# Side-chain swaps in a minibinder against SoxY

The target was the sulfur compound-chelating protein SoxY from Methylococcus.

Target sequence: MNETASRRRFLLIALRRAAALGLFRAAAAYGKDTDPTSYDGVLRALTGGRTPEASGELVLDVPDSAENGAIVPVTLASRIDRTAALHLLVVHNPRPLAASFSFLDGAVPSVSFRIKMNESSEVVALAEAGGRLYWTRKQVRVAVGGCG

Starting binder sequence: GIEINFPNQDAEFALPLKGRDNIAIPKGGEWNKAKPEERREAVREFAASLPPEQRERYLRIAERYLAAVEAGATPFTASADEWELLNEIRERQ

Predicted complex (target, then binder):
């Protein structure tokens, strides 16, 4: 009877589920009772009411201006130790939360993507690292808004 | 690994493609409306430019991401090894 092997397999499955639940908990906190059209509401849900600290180690690389708001390139990277999540918000979009990223097992917290901006807006990057919150922001001018 | 979530479809992950531009976005700026085959053709064209040892690995990741986008499936996940490969490819450009 392979009871020891079965217990190891069960424990490994349980550990994997616990890690997934950890990531899922962050997403679940945002989605359940959050008005997705309210920047302040979305920010409050992501922060849990905590005040983020400004940090130069959170890098938000986005153009100062974009001709086409439907395809705004973004590189978001964190040099902060133990960065577990990055979020990107566009303050004046109809639904401000554009992207969330969770990093497990030492994945490098650096990501490149594109966003749709409905109009010129401040773009806010929020990082969760070591149980603390950090942020940085930039104003982006958009000549032609993405359709919203 | 990494988990990617675009809850309002106002973002798209930038697969490493020729240069830093994502040519999977159709002309005219309606990035949500790129035809599936246009995206796959761009991926195949770029993959042909990669070293042979990276080409098949990149294609598998890219196809899984594109299938997830087309199905509206979120979040998209990648293992740490897959994420390292994508970042390495980006750094070469």
């Amino acid at each position: 009877m392979n009871e020891t092997a079965s217990r190891r397999r069960f424990l490994l499955i349980a550990l994997r589920r616990a890690a997934a639940l950890g990531l899922f908990r962050a997403a679940a906190a945002y989605g359940k009772d959050t008005d997705p059209t309210s920047y302040d509401g979305v920010l409050r849900a992501l922060t849990g009411g905590r005040t983020p600290e400004a940090s130069g180690e959170l890098v938000l690389d986005v153009p100062d201006s974009a001709e086409n708001g439907a395809i705004v390139p973004v590189t978001l990277a964190s040099r902060i130790d133990r960065t577990a999540a990055l979020h990107l918000l566009v303050v004046h979009n109809p639904r401000p939360l554009a992207a969330s990223f969770s990093f497990l097992d030492g994945a490098v917290p650096s990501v490149s993507f594109r966003i749709k901006m409905n109009e010129s807006s401040e773009v806010v990057a929020l990082a969760e690292a070591g149980g603390r919150l950090y942020w940085t922001r930039k104003q982006v001018r958009v000549a032609v808004g993405g359709c919203g | 690994g990494i988990e990617i979530n675009f809850p309002n479809q106002d973002a798209e992950f930038a697969l490493p493609l020729k240069g830093r531009d994502n040519i999977a976005i159709p002309k005219g700026g309606e990035w949500n409306k790129a035809k599936p085959e246009e995206r796959r053709e761009a991926v195949r064209e770029f993959a042909a430019s990669l070293p042979p040892e990276q080409r098949e690995r990149y294609l598998r990741i890219a196809e899984r991401y594109l299938a997830a986008v087309e199905a509206g499936a979120t979040p998209f996940t990648a293992s740490a090894d897959e994420w390292e490969l994508l970042n390495e490819i980006r750094e070469r450009q």

All structures and changes in binding were computational predictions, and none was checked by experiment.

## N8G

The first variant changed N8, a binder loop residue that rested against target R95 and hydrogen-bonded to the backbone of target L97. With glycine there, predicted binding was weaker than for the starting design, which remained the current lead. G8 only grazed those two residues, although binder P7 gained a contact with target Y30. Removing the side chain probably cost the loop an anchor and made it more flexible.

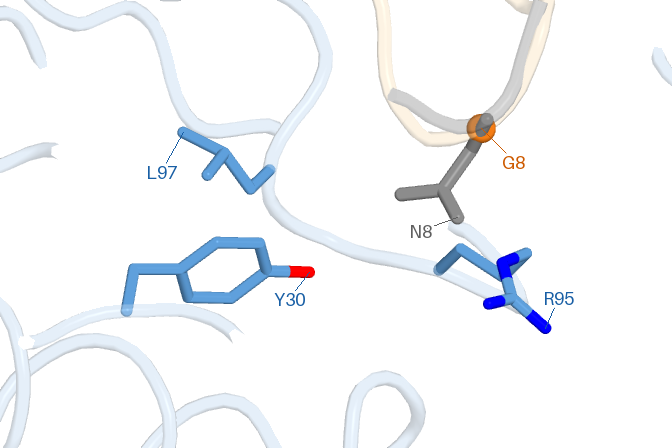
N8G with target Y30, R95 and L97, showing the old side chain in gray, the new residue in orange and the target residues in blue. In every panel, a dashed line is a polar contact in that particular model; the text follows the consensus of the predictions, so the two can differ.

## N8V

The same asparagine, with its contacts to target R95 and L97, was next replaced by valine. Predicted affinity decreased sharply, and the binder could not be placed reliably on the target. Valine and glycine differ greatly in flexibility but both lack a side-chain amide, suggesting that this position benefited from the shape and hydrogen bonding of asparagine.

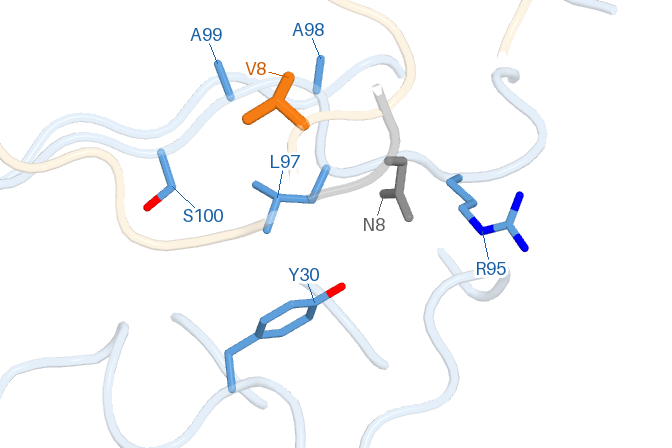
N8V with target Y30, R95 and L97 through S100.

## I2E

In the binder's first strand, I2 lay against target F103. Swapping it for glutamate made predicted binding much weaker. No dependable bound arrangement emerged, but a likely cause was the cost of partly burying a negative charge against an aromatic ring with nothing to compensate for the lost water.

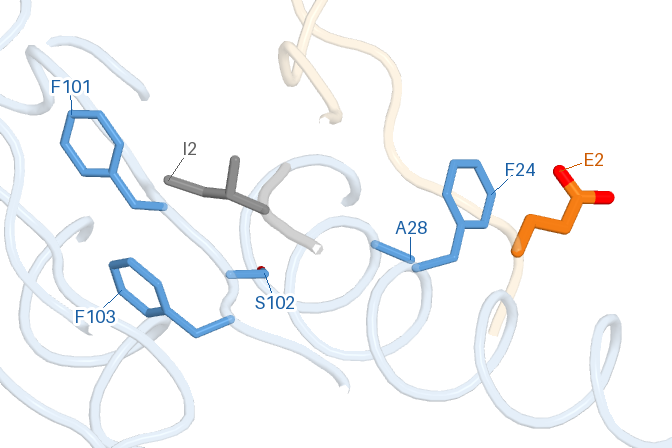
I2E overlaid on the earlier design's pose, with target F24, A28, F101, S102 and F103.

## F13T

Threonine was introduced at F13, a residue of the binder's second strand that leaned on target V111. Predicted binding became far weaker, and the modelling did not settle on a convincing complex. Threonine is generally comfortable in a strand, so the likelier problem was the loss of a large nonpolar surface that its small, polar side chain could not replace.

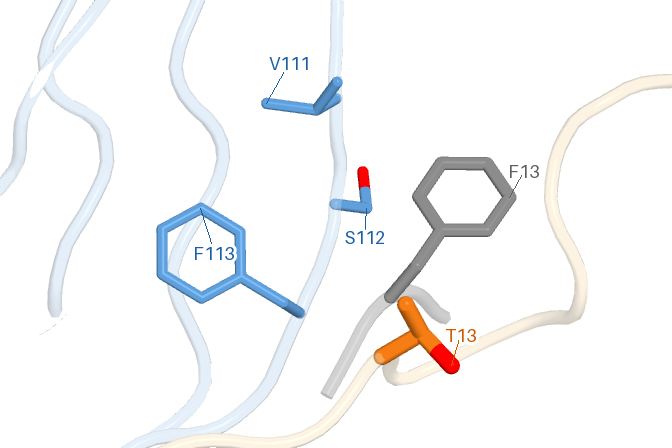
F13T with target V111, S112 and F113.

## N22M

Methionine replaced N22, a binder loop residue that had no consistent contact with the target. The result was a large decrease in predicted affinity. The variant's position on SoxY was uncertain, and the contacts of the current lead did not explain the loss. Asparagine often stabilizes turns, so the swap may have altered the binder's own loop.

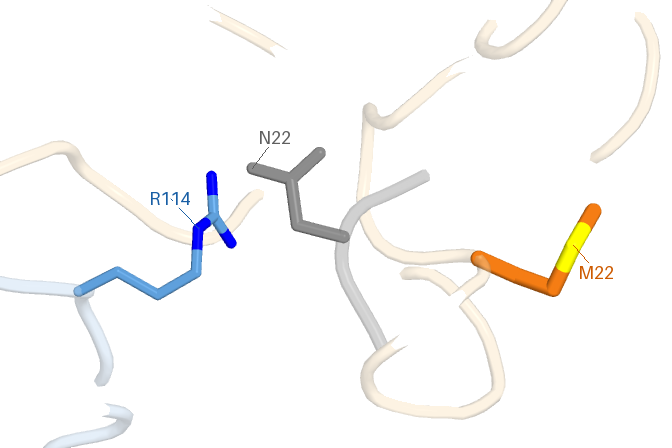
N22M superimposed on the earlier design's pose, with target R114.

## D10P

Binder D10, in the loop just before the second strand, shared a backbone hydrogen bond with target K116. With proline in its place, predicted binding was far weaker, and the complex had no reliable geometry. Proline lacks a backbone NH and restricts the chain's angles, either of which could have disrupted pairing with the target strand.

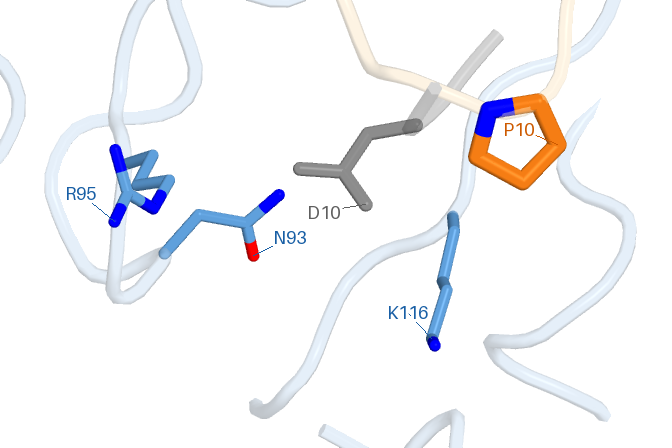
D10P laid over the earlier design's pose, with target N93, R95 and K116.

## A11Y

A11, in the binder's second strand, made only glancing contact with target A98, A99, F113, R114 and I115. When it became tyrosine, predicted affinity decreased greatly. No binding mode could be assigned with confidence. Because the alanine lay close to two target strands at once, there was probably too little room for an aromatic ring.

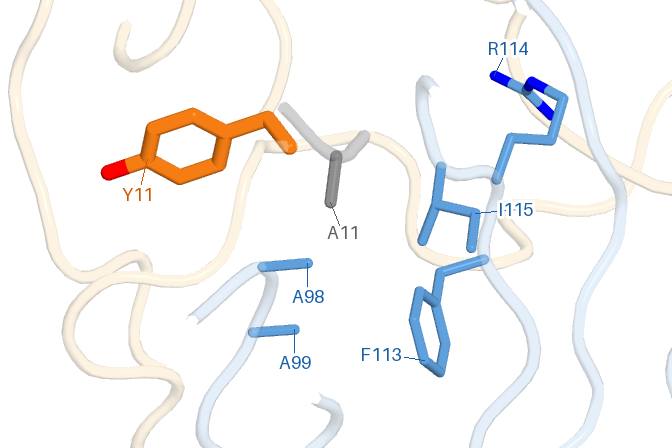
A11Y overlaid on the earlier design's pose, with target A98, A99 and F113 through I115.

## I2R

This variant put arginine in place of binder I2, the first-strand partner of target F103. Predicted binding was much weaker, and the binder's placement was unresolved. Since both charges had now fared poorly here, the loss of a compact nonpolar contact was a likelier cause than the sign of the charge.

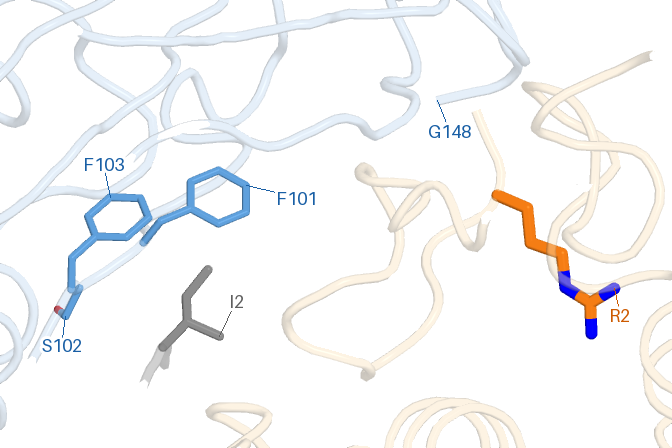
I2R superimposed on the earlier design's pose, with target F101 through F103 and G148.

## A11V

Valine was substituted for binder A11, which lightly touched the target strands carrying A98 and F113. Predicted affinity decreased steeply, leaving the starting design as the current lead. The variant yielded no trustworthy model of the complex. Together with A11Y, this suggested a site too tight for even a small branched side chain, despite the sparse contacts of alanine.

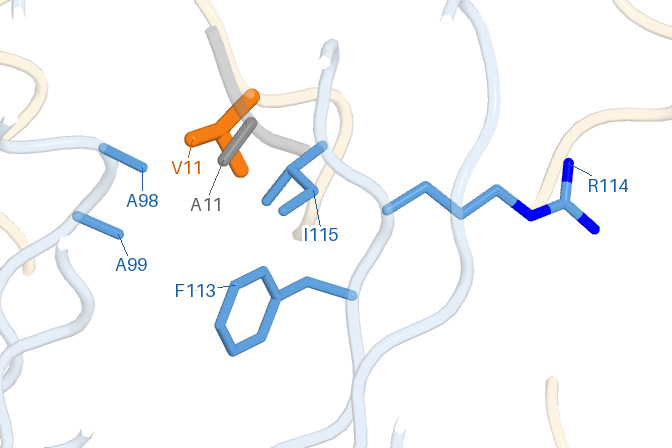
A11V with target A98, A99, F113, R114 and I115.

## I2V

Binder I2, which sat against target F103, was shortened by one carbon to valine. Predicted binding was much stronger, and this variant became the current lead, with V2 carried forward.

V2 still lay against target F103, so the gain did not come with an obvious new partner for this residue. Valine retains the nonpolar, beta-branched character that suits a strand and that glutamate and arginine lacked. Its smaller size may have let the first strand settle more closely along the target strand, although the contacts alone did not establish this.

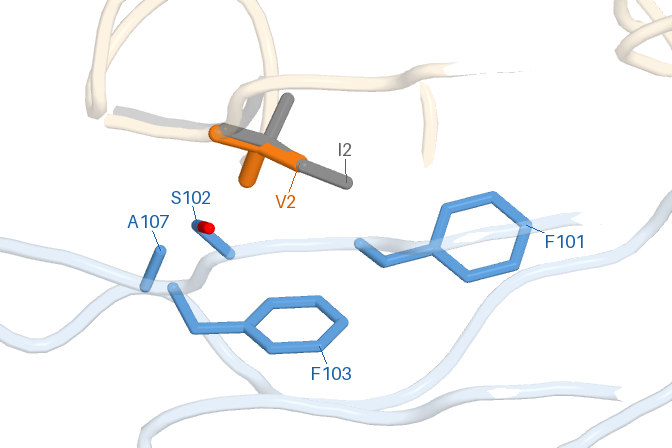
I2V with target F101, S102, F103 and A107.

## K27L

In the current lead, loop residue K27 had no lasting contact with SoxY. Its replacement by leucine produced a large decrease in predicted affinity. L27 reached target I71, but binder F13 lost its contact with target V111, and binder R90 lost its contact with target S112. The new hydrophobic contact may have drawn the binder into a position that fitted less well elsewhere.

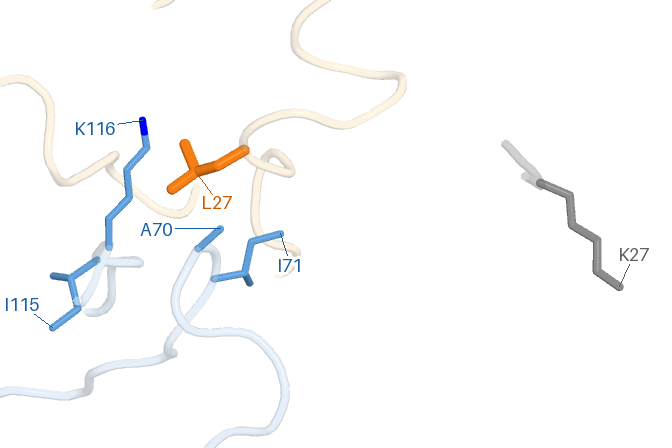
K27L with the old binder overlaid on the new pose, alongside target A70, I71, I115 and K116.

## W31P

Proline took the place of W31, a binder loop residue that only brushed target R114 in the current lead. For this variant, predicted binding was much weaker.

P31 made faint contact with target N68. Elsewhere, binder N8 gained a hydrogen bond to the backbone of target R95 and binder E12 formed a salt bridge with target R114, while binder R90 came away from target S112. These changes did not readily account for so large a loss. Exchanging a bulky aromatic residue for one that constrains the backbone may have reshaped the loop, at a cost the added polar contacts did not repay.

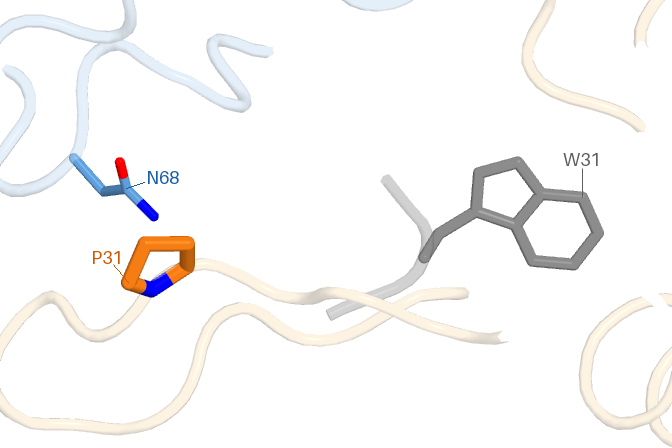
W31P with the old binder superimposed on the new pose, next to target N68.

## V2A

Binder V2, the neighbor of target F103, was trimmed to alanine. Predicted affinity decreased markedly, so valine stayed in the current lead.

A2 still met target F103, while binder W31 gained a contact with target I71 and binder R90 lost the one with target S112. A lone methyl group probably covered less of the aromatic ring, and alanine favors strands less than valine does. With isoleucine also trailing valine, the position appeared to prefer an intermediate nonpolar size.

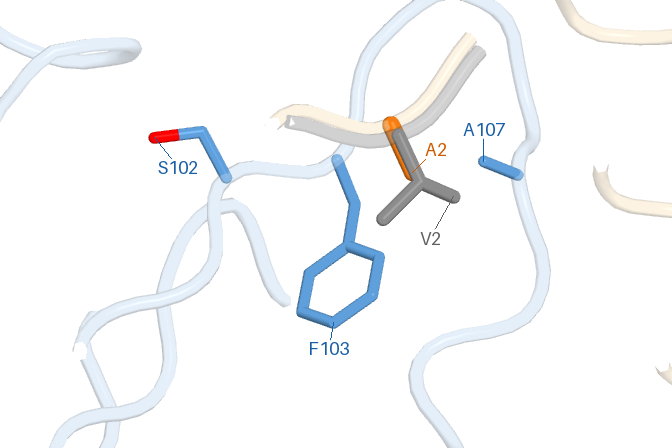
V2A with target S102, F103 and A107.

## K33Y

This swap placed tyrosine at K33, a binder loop residue without a persistent partner on the target. Predicted binding was far weaker than for the current lead. Y33 found no regular partner either, so the contacts offered no explanation. An indirect effect on the loop's shape, or the loss of a surface charge, was possible.

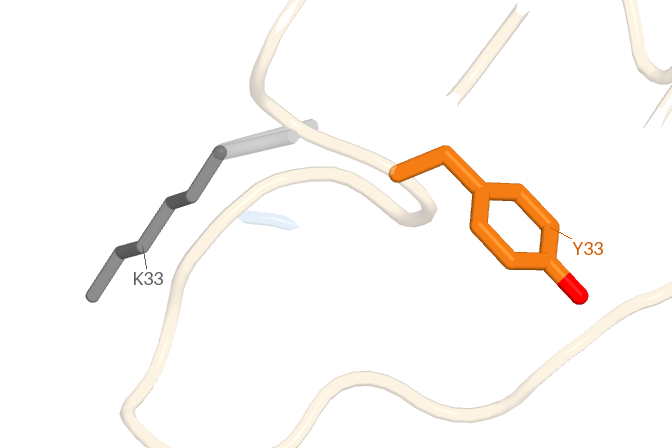
K33Y with the old binder laid over the new pose and no target residue near enough to be drawn.

## F6V

Binder F6, in the loop after the first strand, nestled against target A99 and F101. Changing it to valine brought a large decrease in predicted affinity, and the way the variant sat on SoxY was left in doubt. Valine is also nonpolar, so hydrophobic character alone seemed insufficient. The reach and flat face of phenylalanine were probably needed to cover both target residues.

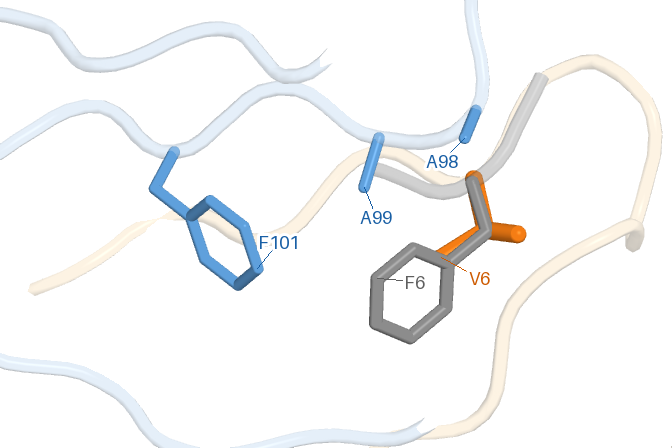
F6V with target A98, A99 and F101.

## E12I

Isoleucine replaced E12, whose backbone in the binder's second strand was hydrogen-bonded to that of target R114. Predicted binding was much weaker.

I12 kept the backbone bond and laid its side chain against target R114, and binder W31 gained a contact with target K116. The swap nevertheless removed a negative charge from beside a positively charged target residue. The added nonpolar contact probably did not make up for that lost complementarity, even though isoleucine is well suited to strands.

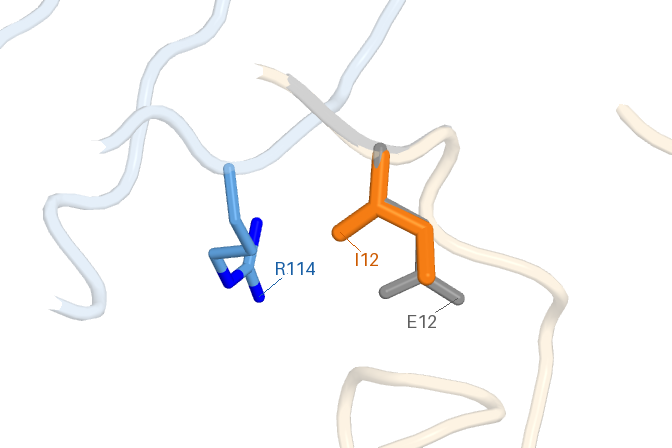
E12I with target R114.

## I4F

In the binder's first strand, I4 rested on target F101 and was exchanged for phenylalanine. Predicted affinity increased, and the variant became the current lead, carrying F4 together with V2.

F4 remained against target F101, where a broader contact between aromatic rings may have improved the fit. Binder N5 gained a contact with target S100, binder D10 gained one with target A98, and binder E12 formed a salt bridge with target R114, suggesting closer seating along both strands. Binder R90 lost its contact with target S112, as it had in several unfavorable variants, so that contact appeared dispensable.

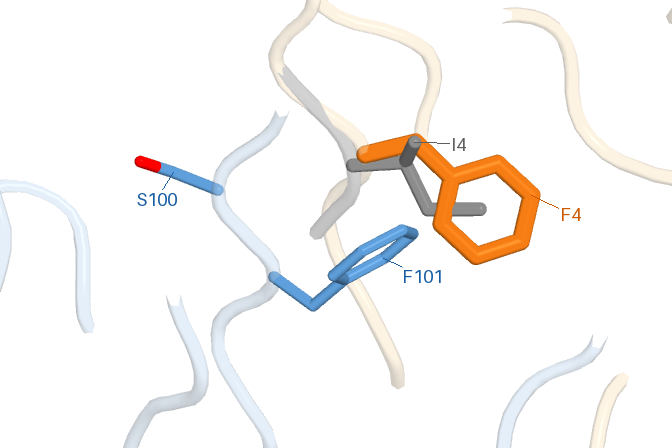
I4F with target S100 and F101.

## I2V+I4F

The best design overall was I2V+I4F. Its predicted binding was much stronger than that of the starting design, and its interface was modelled with confidence.

Final binder sequence: GVEFNFPNQDAEFALPLKGRDNIAIPKGGEWNKAKPEERREAVREFAASLPPEQRERYLRIAERYLAAVEAGATPFTASADEWELLNEIRERQ

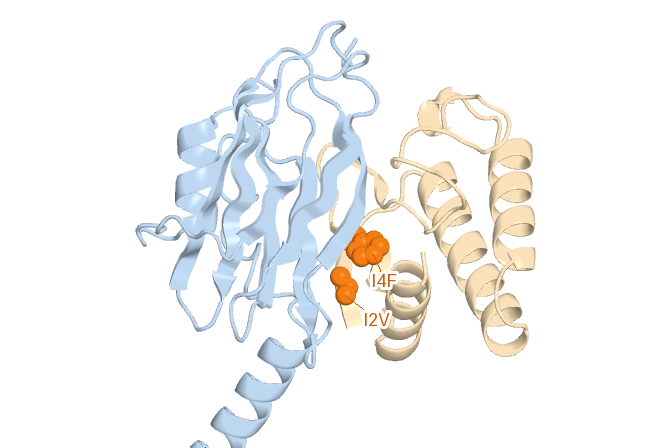
The whole I2V+I4F complex, with the target in pale blue, the binder in pale orange and the two changed side chains as orange spheres.

The predictions favored a binder that paired its backbone with two stretches of SoxY. Binder G1, E3 and N5 hydrogen-bonded to target L104, S102 and S100, while binder D10, E12 and A14 did the same with target K116, R114 and S112. Along these stretches, the preferred nonpolar side chains were matched in size to their sites: valine at binder position 2 against target F103, and phenylalanine at positions 4, 6 and 13 against the target surface formed by A99, F101 and V111. Binder position 11 did best as a small alanine. The favored polar residues were asparagine at position 8, bonded to the backbone of target L97, and glutamate at position 12, beside target R114. Binder W83 also contacted target A107, V108 and V111, but was never varied.

The predictions disfavored charge or alanine at binder position 2, added bulk at 11, smaller side chains at 6 and 13, loss of the polar groups at 8 and 12, and proline at 10 or 31. They also favored keeping binder loop residues N22, K27 and K33, where more hydrophobic replacements fared poorly even though the original residues had no consistent target contact when swapped.